Designing a minibinder against an archaeal HEPN domain protein

The target is a HEPN domain-containing protein from Archaea: MAEQSQKNIEMAESFLKRAGHKLDEAKEHLKSSHYPESISASQECIELSIKAIFMLLQKEYPKKHEFKEEAFEAVLKKIPEKLKYLDFHKLYLYSKFWLSFYIVAKYGLEKIGVGPEKLFEKEEAELALKHADKCYYGASQLRNYMKHPW

The starting design is a minibinder of 71 residues: MISEIFREMLRVVDIINKEAEKVIEEMAKAKDPEERKAKKEEMREALREFDQKMDEMEAKFRKLEREEEEQ

Modelled complex:
């Protein structure tokens, strides 16, 4: 139990390290006006942050990009009282929203020859980055609490 | 109760996603710059609606969670 919990924390830390790199990439892409690339990096940050949350609160993590609602709802009952203000249900819903745009942000509408840069601009990228930042912060706070409760 | 609100919001997200996907396809097919601009604004309105719905759901969750813990 304690040894498995420590392994889960270590895996969550690995996910969060990668999520942090993706958040930095998203910020740099936004500054460079690479809006589809910023959205893709933001979505990857969101996915990794949600995986970290799953790992911190249970013994298993989802094996797919999409998470089952019932599994996440059960995990959310385990959120410490002091962290409920971070609204983890909302973070999961961000992940559901941006998952639907993963392919089109990356490849555009290939069947009609339209690249993603013609579909997504600064406002869309700023929104994705805002949600990615919230997911990363929430997952990071949960990791910190699980390591050193306050 | 919290499960019902959460699942309702998943359905709302699905509806907004389908609407946004439709608008994106219409925007991509538009040949007229003014039509393309109008469709871009429709897409942005859907994104703003999503954020509004997330804030509304958050408020409902916080209220219900306090009520359940007090009981």
């Amino acid at each position: 139990m304690a040894e498995q919990s420590q392994k889960n924390i270590e895996m969550a830390e690995s996910f969060l390290k990668r999520a942090g790199h993706k958040l930095d990439e998203a910020k740099e892409h936004l500054k460079s006006s690479h809006y589809p690339e910023s959205i893709s990096a933001s979505q990857e940050c969101i996915e990794l942050s949600i995986k970290a949350i799953f790992m911190l609160l249970q013994k298993e993590y989802p094996k797919k990009h999409e998470f089952k609602e019932e599994a996440f709802e059960a995990v959310l009952k385990k959120i410490p009282e002091k962290l409920k203000y971070l609204d983890f249900h909302k973070l999961y819903l961000y992940s559901k929203f941006w998952l639907s745009f993963y392919i089109v942000a990356k490849y555009g509408l290939e069947k009609i020859g339209v690249g993603p840069e013609k579909l997504f601009e600064k406002e869309e990228a700023e929104l994705a980055l805002k949600h990615a930042d919230k997911c990363y912060y929430g997952a990071s706070q949960l990791r910190n609490y699980m390591k050193h409760p306050w | 109760m919290i499960s019902e609100i959460f699942r309702e919001m998943l359905r709302v997200v699905d509806i907004i996603n389908k609407e946004a996907e439709k608008v994106i396809e219409e925007m991509a097919k538009a040949k007229d710059p003014e039509e393309r601009k109008a469709k871009k604004e429709e897409m942005r309105e859907a994104l703003r609606e999503f954020d509004q719905k997330m804030d509304e759901m958050e408020a409902k969750f916080r209220k219900l969670e306090r009520e359940e813990e007090e009981q």

The binder lays two helices across a mostly helical site. In the middle, the target presents L93, Y94, F97 and F101, with H89 and K90 alongside. Around them lie charged target residues, including E73, D87, K130 and an acidic cluster of E121, E123 and E124. All structures and binding effects here are computed, not measured, and may be mistaken. Each candidate is made from the current lead, the best design so far.

1. Does M57F improve recognition of the target? In the starting design, M57 on the binder's second helix rests against target H89, K90 and L93. Yes, predicted recognition improves, and this becomes the current lead. The phenylalanine packs against H89 and L93, where a broad, rigid ring plausibly fits better than a flexible methionine.

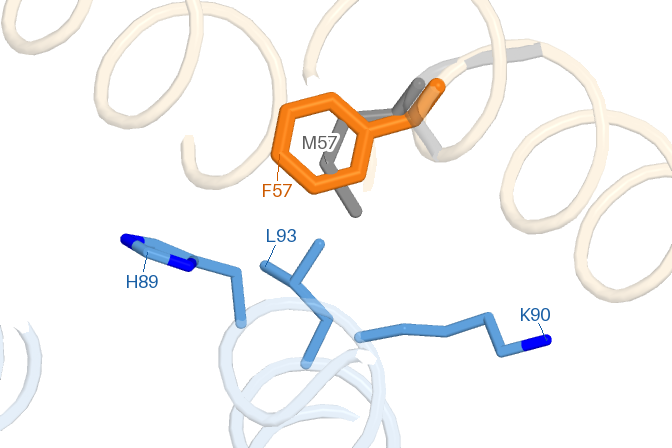
M57F is shown with the old side chain in gray, the new one in orange, and target H89, K90 and L93 in blue. Dashes in these pictures mark polar contacts in a single prediction; the description keeps to bonds found in a majority of the models.

2. What's the verdict on R44K, which replaces a second-helix arginine that forms salt bridges with target E121, E123 and E124? It is favorable: binding is predicted to strengthen, and K44 joins the current lead. Lysine lies against the whole cluster and keeps the bridges to E121 and E124, while binder M43 gains contact with target F101. The slimmer cation may let the helix settle closer.

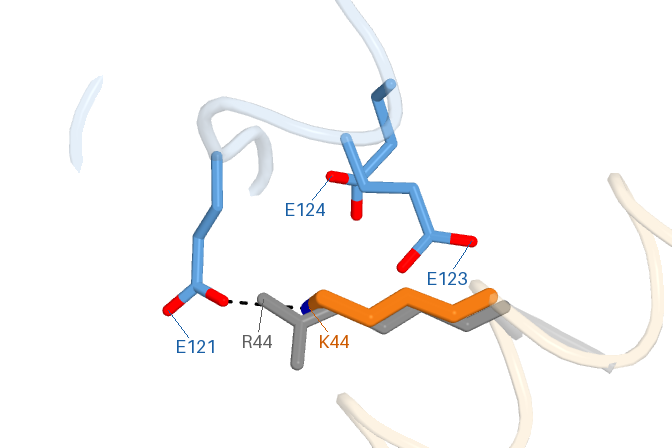
R44K is shown beside target E121, E123 and E124.

3. How does E21K compare with the current lead, where E21 on the first helix only grazes target S100? It is expected to match the lead, and is not kept. The lysine meets S100 and hydrogen-bonds to its backbone, but binder N17 stops packing there, so gain and loss may cancel.

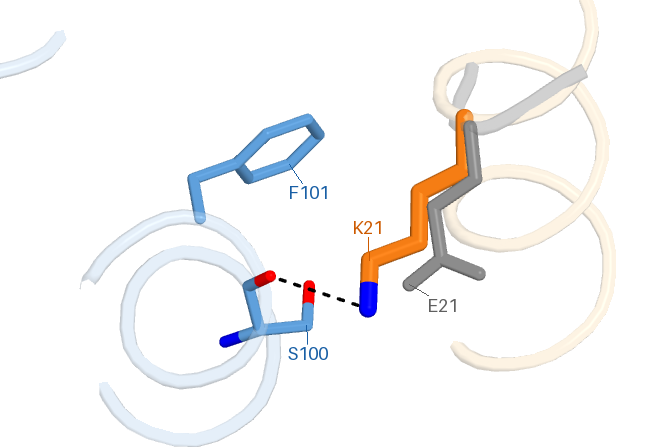
E21K is shown with target S100 and F101.

4. Is F57V likely to strengthen binding? In the current lead, the F57 ring touches target H89, K90 and L93. No, it is predicted to weaken binding greatly, and F57 stays. Valine finds no lasting contact, apparently being too short to reach. Although binder F6 picks up target L76, binder S3 loses its hydrogen bond to target E73, and binder K44 its bridge to target E124.

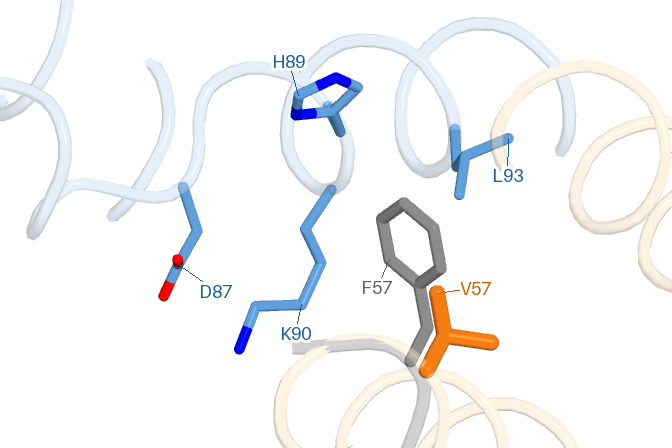
F57V is shown with target D87, H89, K90 and L93.

5. Is binding diminished by F57I, which offers the same target patch a side chain a little larger than valine? Yes, predicted binding falls sharply, and the candidate is dropped. The binder can no longer be placed reliably on the target. Isoleucine and valine both branch next to the backbone, unlike methionine and phenylalanine, which suggests that this position needs reach and shape as well as hydrophobicity.

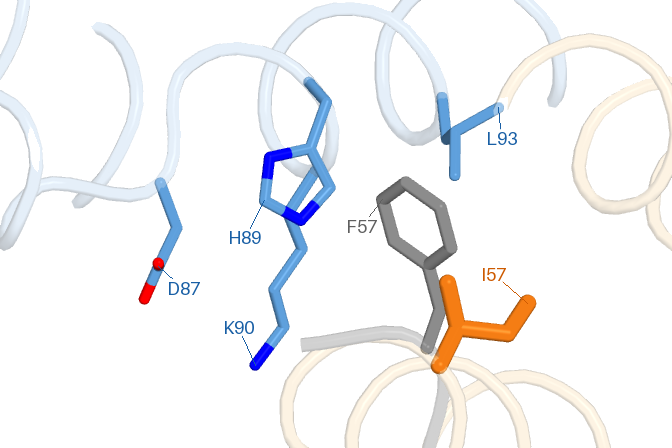
F57I is shown with target D87, H89, K90 and L93.

6. Does F6L+E58Q improve recognition? F6 on the first helix nestles among target E73, H89, Y92 and L93, while E58 on the second bridges to target K90 but sits near the like charge of target D87. No, predicted recognition is far worse, and the lead stands. Q58 hydrogen-bonds to D87 and K90, but L6 merely brushes the target, and binder S3 and K44 lose their links to target E73 and E124. The missing ring is the likelier cause, though neither replacement is tested alone.

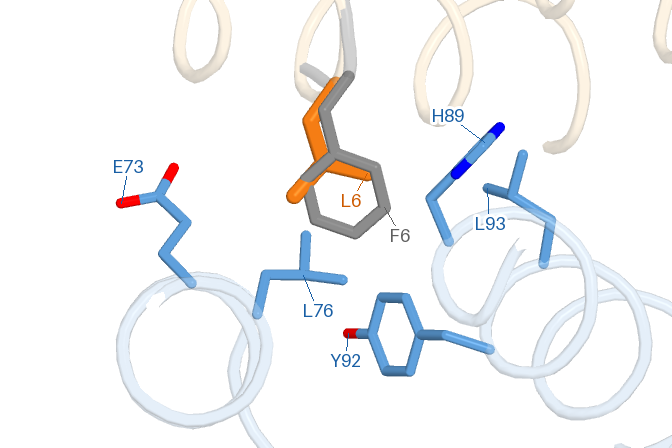
F6L is shown among target E73, L76, H89, Y92 and L93.

7. What's the verdict on M9I+D51E? First-helix M9 touches target L93; second-helix D51 rests on target L127, bridges to K130 and hydrogen-bonds to H131. It is unfavorable: predicted binding is much weaker, and the pair is discarded. Both new residues keep the old partners, so their own contacts do not explain the drop. Binder S3 loses target E73 and binder V13 loses target L93 and K96, perhaps because the first helix shifts.

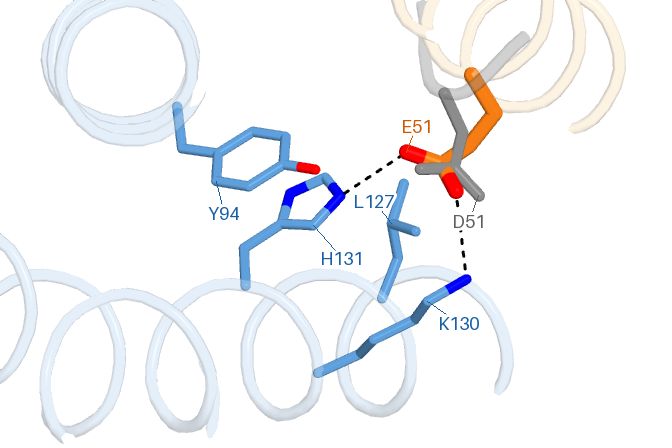
D51E is shown with target Y94, L127, K130 and H131.

8. How does S3E+N17K fare against the current lead? On the first helix, S3 hydrogen-bonds to target E73, while N17 lies against target F97 and S100 and hydrogen-bonds to the serine. It is expected to bind about as well, so the lead is unchanged. K17 preserves the asparagine's contacts, though binder V13 loses target K96. E3 gains a salt bridge to target K77, which repulsion from nearby E73 may offset.

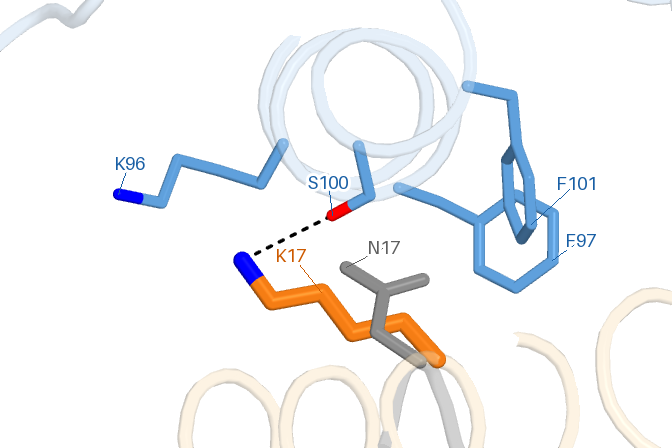
N17K is shown with target K96, F97, S100 and F101.

9. Is D51W+E65R likely to strengthen binding? D51 engages target L127, K130 and H131, while E65, farther along the second helix, scarcely reaches target K84. No, it is predicted to weaken binding severely, and neither replacement is kept. No dependable bound arrangement emerges. Tryptophan cannot pair with the charge of K130 and may crowd the site, but this candidate alone cannot separate its effect from the arginine's.

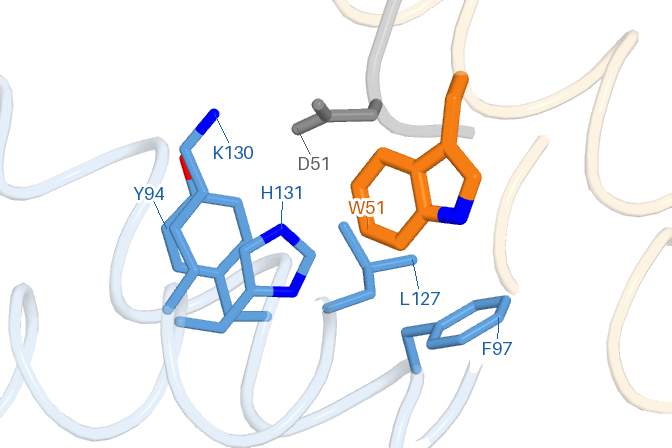
D51W is shown with target Y94, F97, L127, K130 and H131.

10. Is binding diminished by N17V, which puts a nonpolar side chain where asparagine meets target F97 and S100? Yes, it is predicted to be greatly diminished, so N17 remains. Valine touches target F97, S100 and F101 but cannot supply the hydrogen bond to S100. Binder M43 and K44 also lose target F101 and E124, respectively, so that bond may help seat both helices.

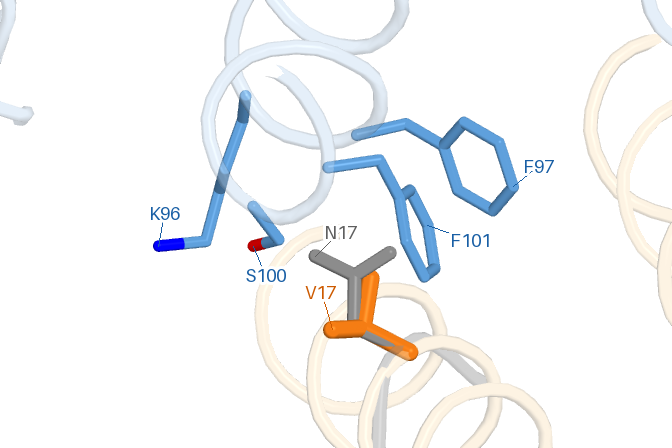
N17V is shown with target K96, F97, S100 and F101.

11. Does F50R improve recognition, given that F50 on the second helix sits among target Y94, F97 and H131? No, predicted recognition worsens drastically, and F50 is retained. The binder's position on the target becomes uncertain. The likely cost is burying a charge among aromatic rings while giving up the ring that fits between them.

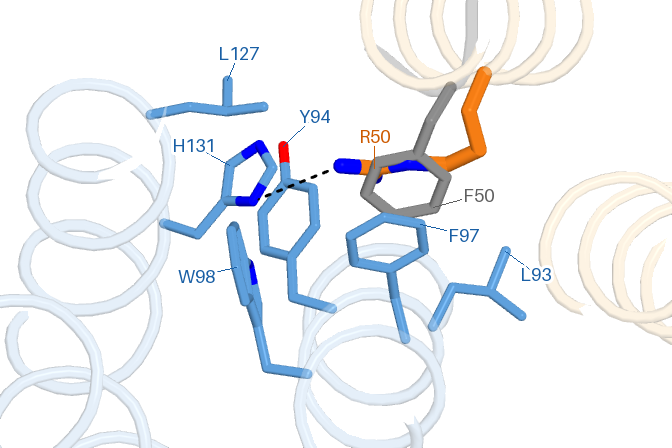
F50R is shown among target L93, Y94, F97, W98, L127 and H131.

12. What's the verdict on E65R alone, replacing the glutamate that skims target K84? It is unfavorable: weaker binding is predicted, and E65 stays. Yet arginine lies against K84, hydrogen-bonds to its backbone and bridges to target D87, so the contacts do not explain the loss. The drop is smaller than with D51W+E65R, implying that the tryptophan does harm of its own there.

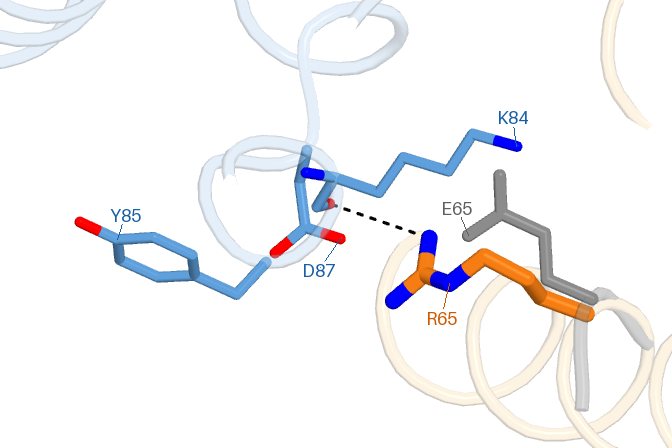
E65R is shown beside target K84, Y85 and D87.

13. How does N17T compare with the current lead, trading the asparagine at target F97 and S100 for another polar residue? It is expected to fall far short, and is set aside. Threonine packs only against target F101, with no bond to S100, and binder S3, V13 and M43 lose contacts too. Polarity alone seems insufficient: asparagine and lysine can hydrogen-bond to S100, whereas the short, branched threonine and valine do not.

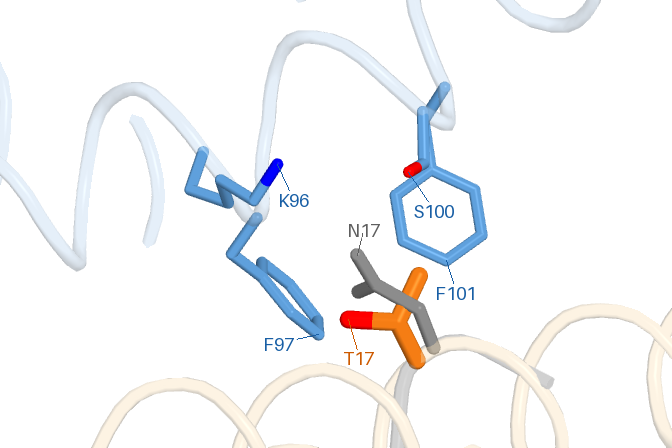
N17T is shown with target K96, F97, S100 and F101.

14. Is D51K+M54T likely to strengthen binding? D51 pairs with target K130 and H131, and M54, a helical turn away, covers target K90, L93 and Y94. No, it is predicted to weaken binding greatly, and the lead holds. The modelled complex is too uncertain to yield contacts. Lysine may repel K130 and threonine may leave the hydrophobic patch underfilled; either or both could be responsible.

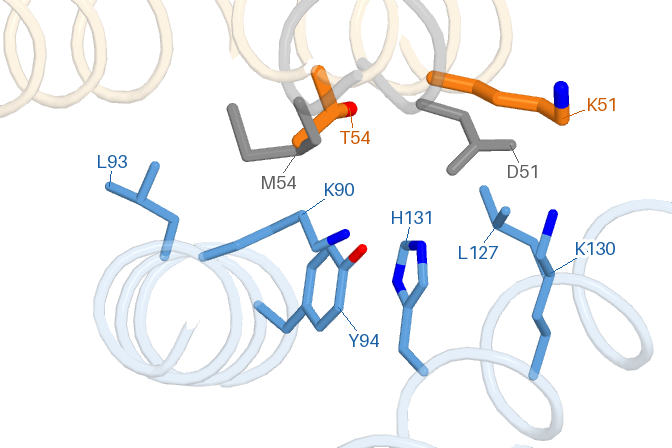
D51K+M54T is shown with target K90, L93, Y94, L127, K130 and H131.

15. Is binding diminished by A28K+E58H? A28 on the first helix touches V114 in a target loop, and E58 lies by target D87 while bridging to K90. Yes, predicted binding is much diminished, and the pair is dropped. The binder finds no convincing placement. Lysine may be too bulky beside V114, or histidine a poor partner for K90, but the effects cannot be separated.

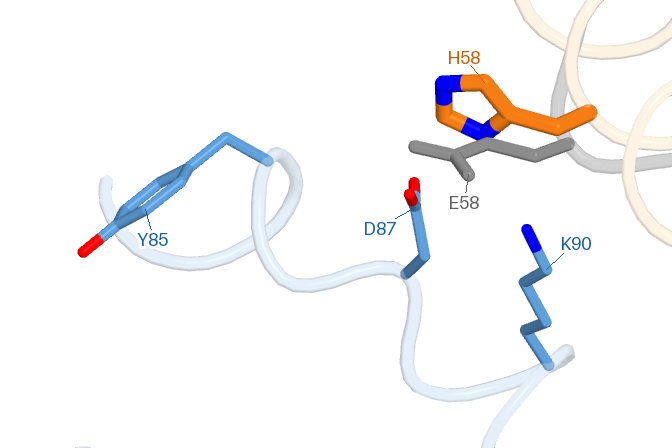
E58H is shown with target Y85, D87 and K90.

16. Does M9F+E58Q improve recognition? M9 contacts target L93, and E58 faces both the negative D87 and the positive K90 of the target. Yes, predicted recognition improves, and both replacements enter the current lead. Q58 packs against D87 and K90 and hydrogen-bonds to K90, while F9 only grazes L93 and binder L10 loses target K96. Relief of repulsion from D87 is a plausible reason, although F9 may also contribute.

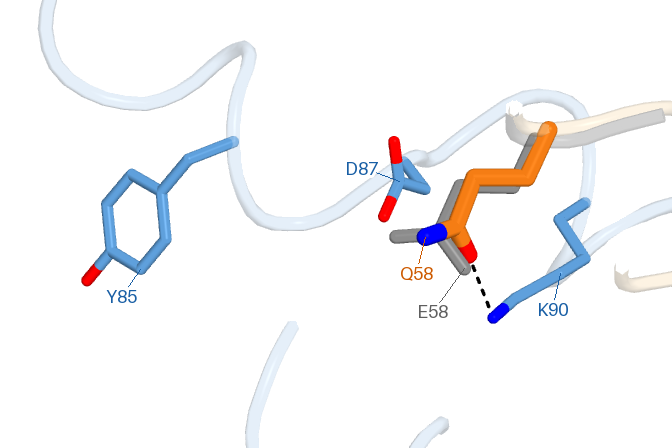
E58Q is shown with target Y85, D87 and K90.

17. What's the verdict on E25F+F61M? First-helix E25 hardly meets target L109, and second-helix F61 leans on target H89. It is indifferent: no real change in binding is predicted, and the pair is not adopted. F25 remains at the fringe of L109 and M61 still contacts H89, so the interface appears to gain and lose little.

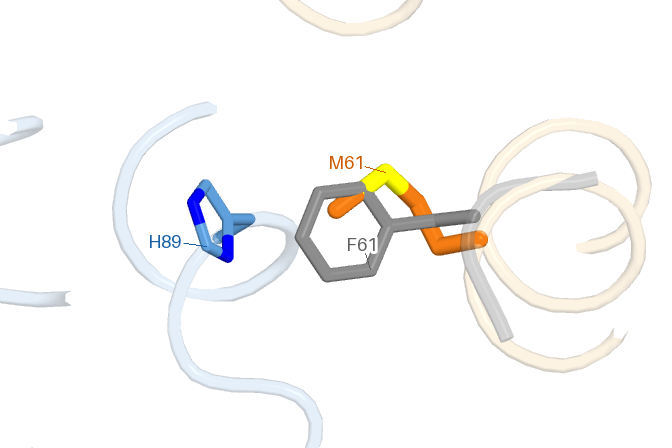
F61M is shown beside target H89.

18. How does M54A compare with the current lead, whose methionine spans target K90, L93 and Y94? It is predicted to underperform the lead, so M54 stays. Alanine reaches only K90. Binder F50, D55 and Q58 gain contacts, while F6, V13 and F57 lose some. This rearrangement apparently fails to make up for the methionine's packing over L93 and Y94.

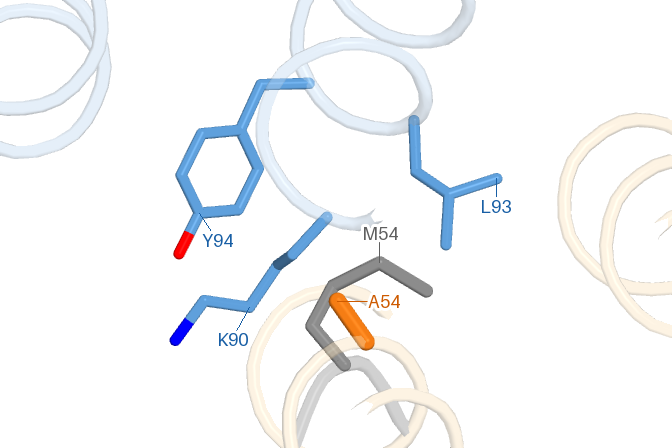
M54A is shown with target K90, L93 and Y94.

The best design overall is candidate 16, which carries M9F+R44K+M57F+E58Q. It is predicted to bind far better than the starting design, and its interface is modelled with confidence.

Its sequence is: MISEIFREFLRVVDIINKEAEKVIEEMAKAKDPEERKAKKEEMKEALREFDQKMDEFQAKFRKLEREEEEQ

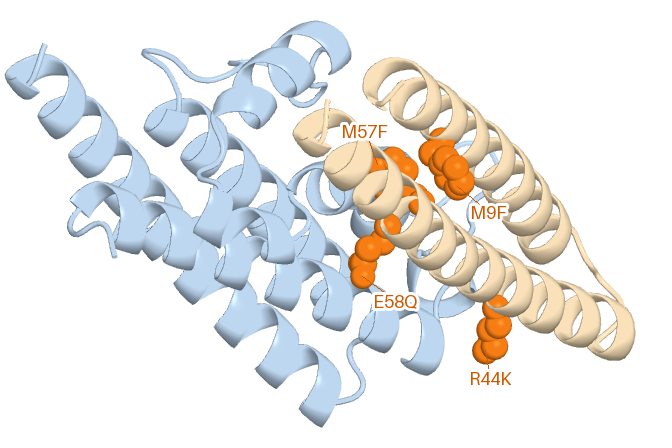
The whole final complex is shown with the target in pale blue, the binder in pale orange, and the side chains that differ from the start as orange spheres.

So what does this target want from a binder? The predictions favor large hydrophobic side chains over the target helix that carries H89, L93, Y94 and F97. That means phenylalanine at binder positions 50 and 57, probably at 6 as well, and a long side chain such as methionine at 54. Position 61 appears to accept either phenylalanine or methionine.

Around that core, they favor well-placed polar groups: a side chain at binder position 17 that can hydrogen-bond to target S100, and lysine over arginine at 44, facing the acidic cluster. Aspartate at 51, facing target K130 and H131, and neutral glutamine at 58, beside target D87 and K90, also look preferable, though the evidence for both comes from paired replacements, with Q58 succeeding alongside F9.

The predictions argue against valine or isoleucine at 57, valine or threonine at 17, alanine at 54, and arginine at 50 or 65. They also give no reward for the extra contacts made by binder K21 and R65, favoring instead a filled hydrophobic core with its neighboring polar links intact.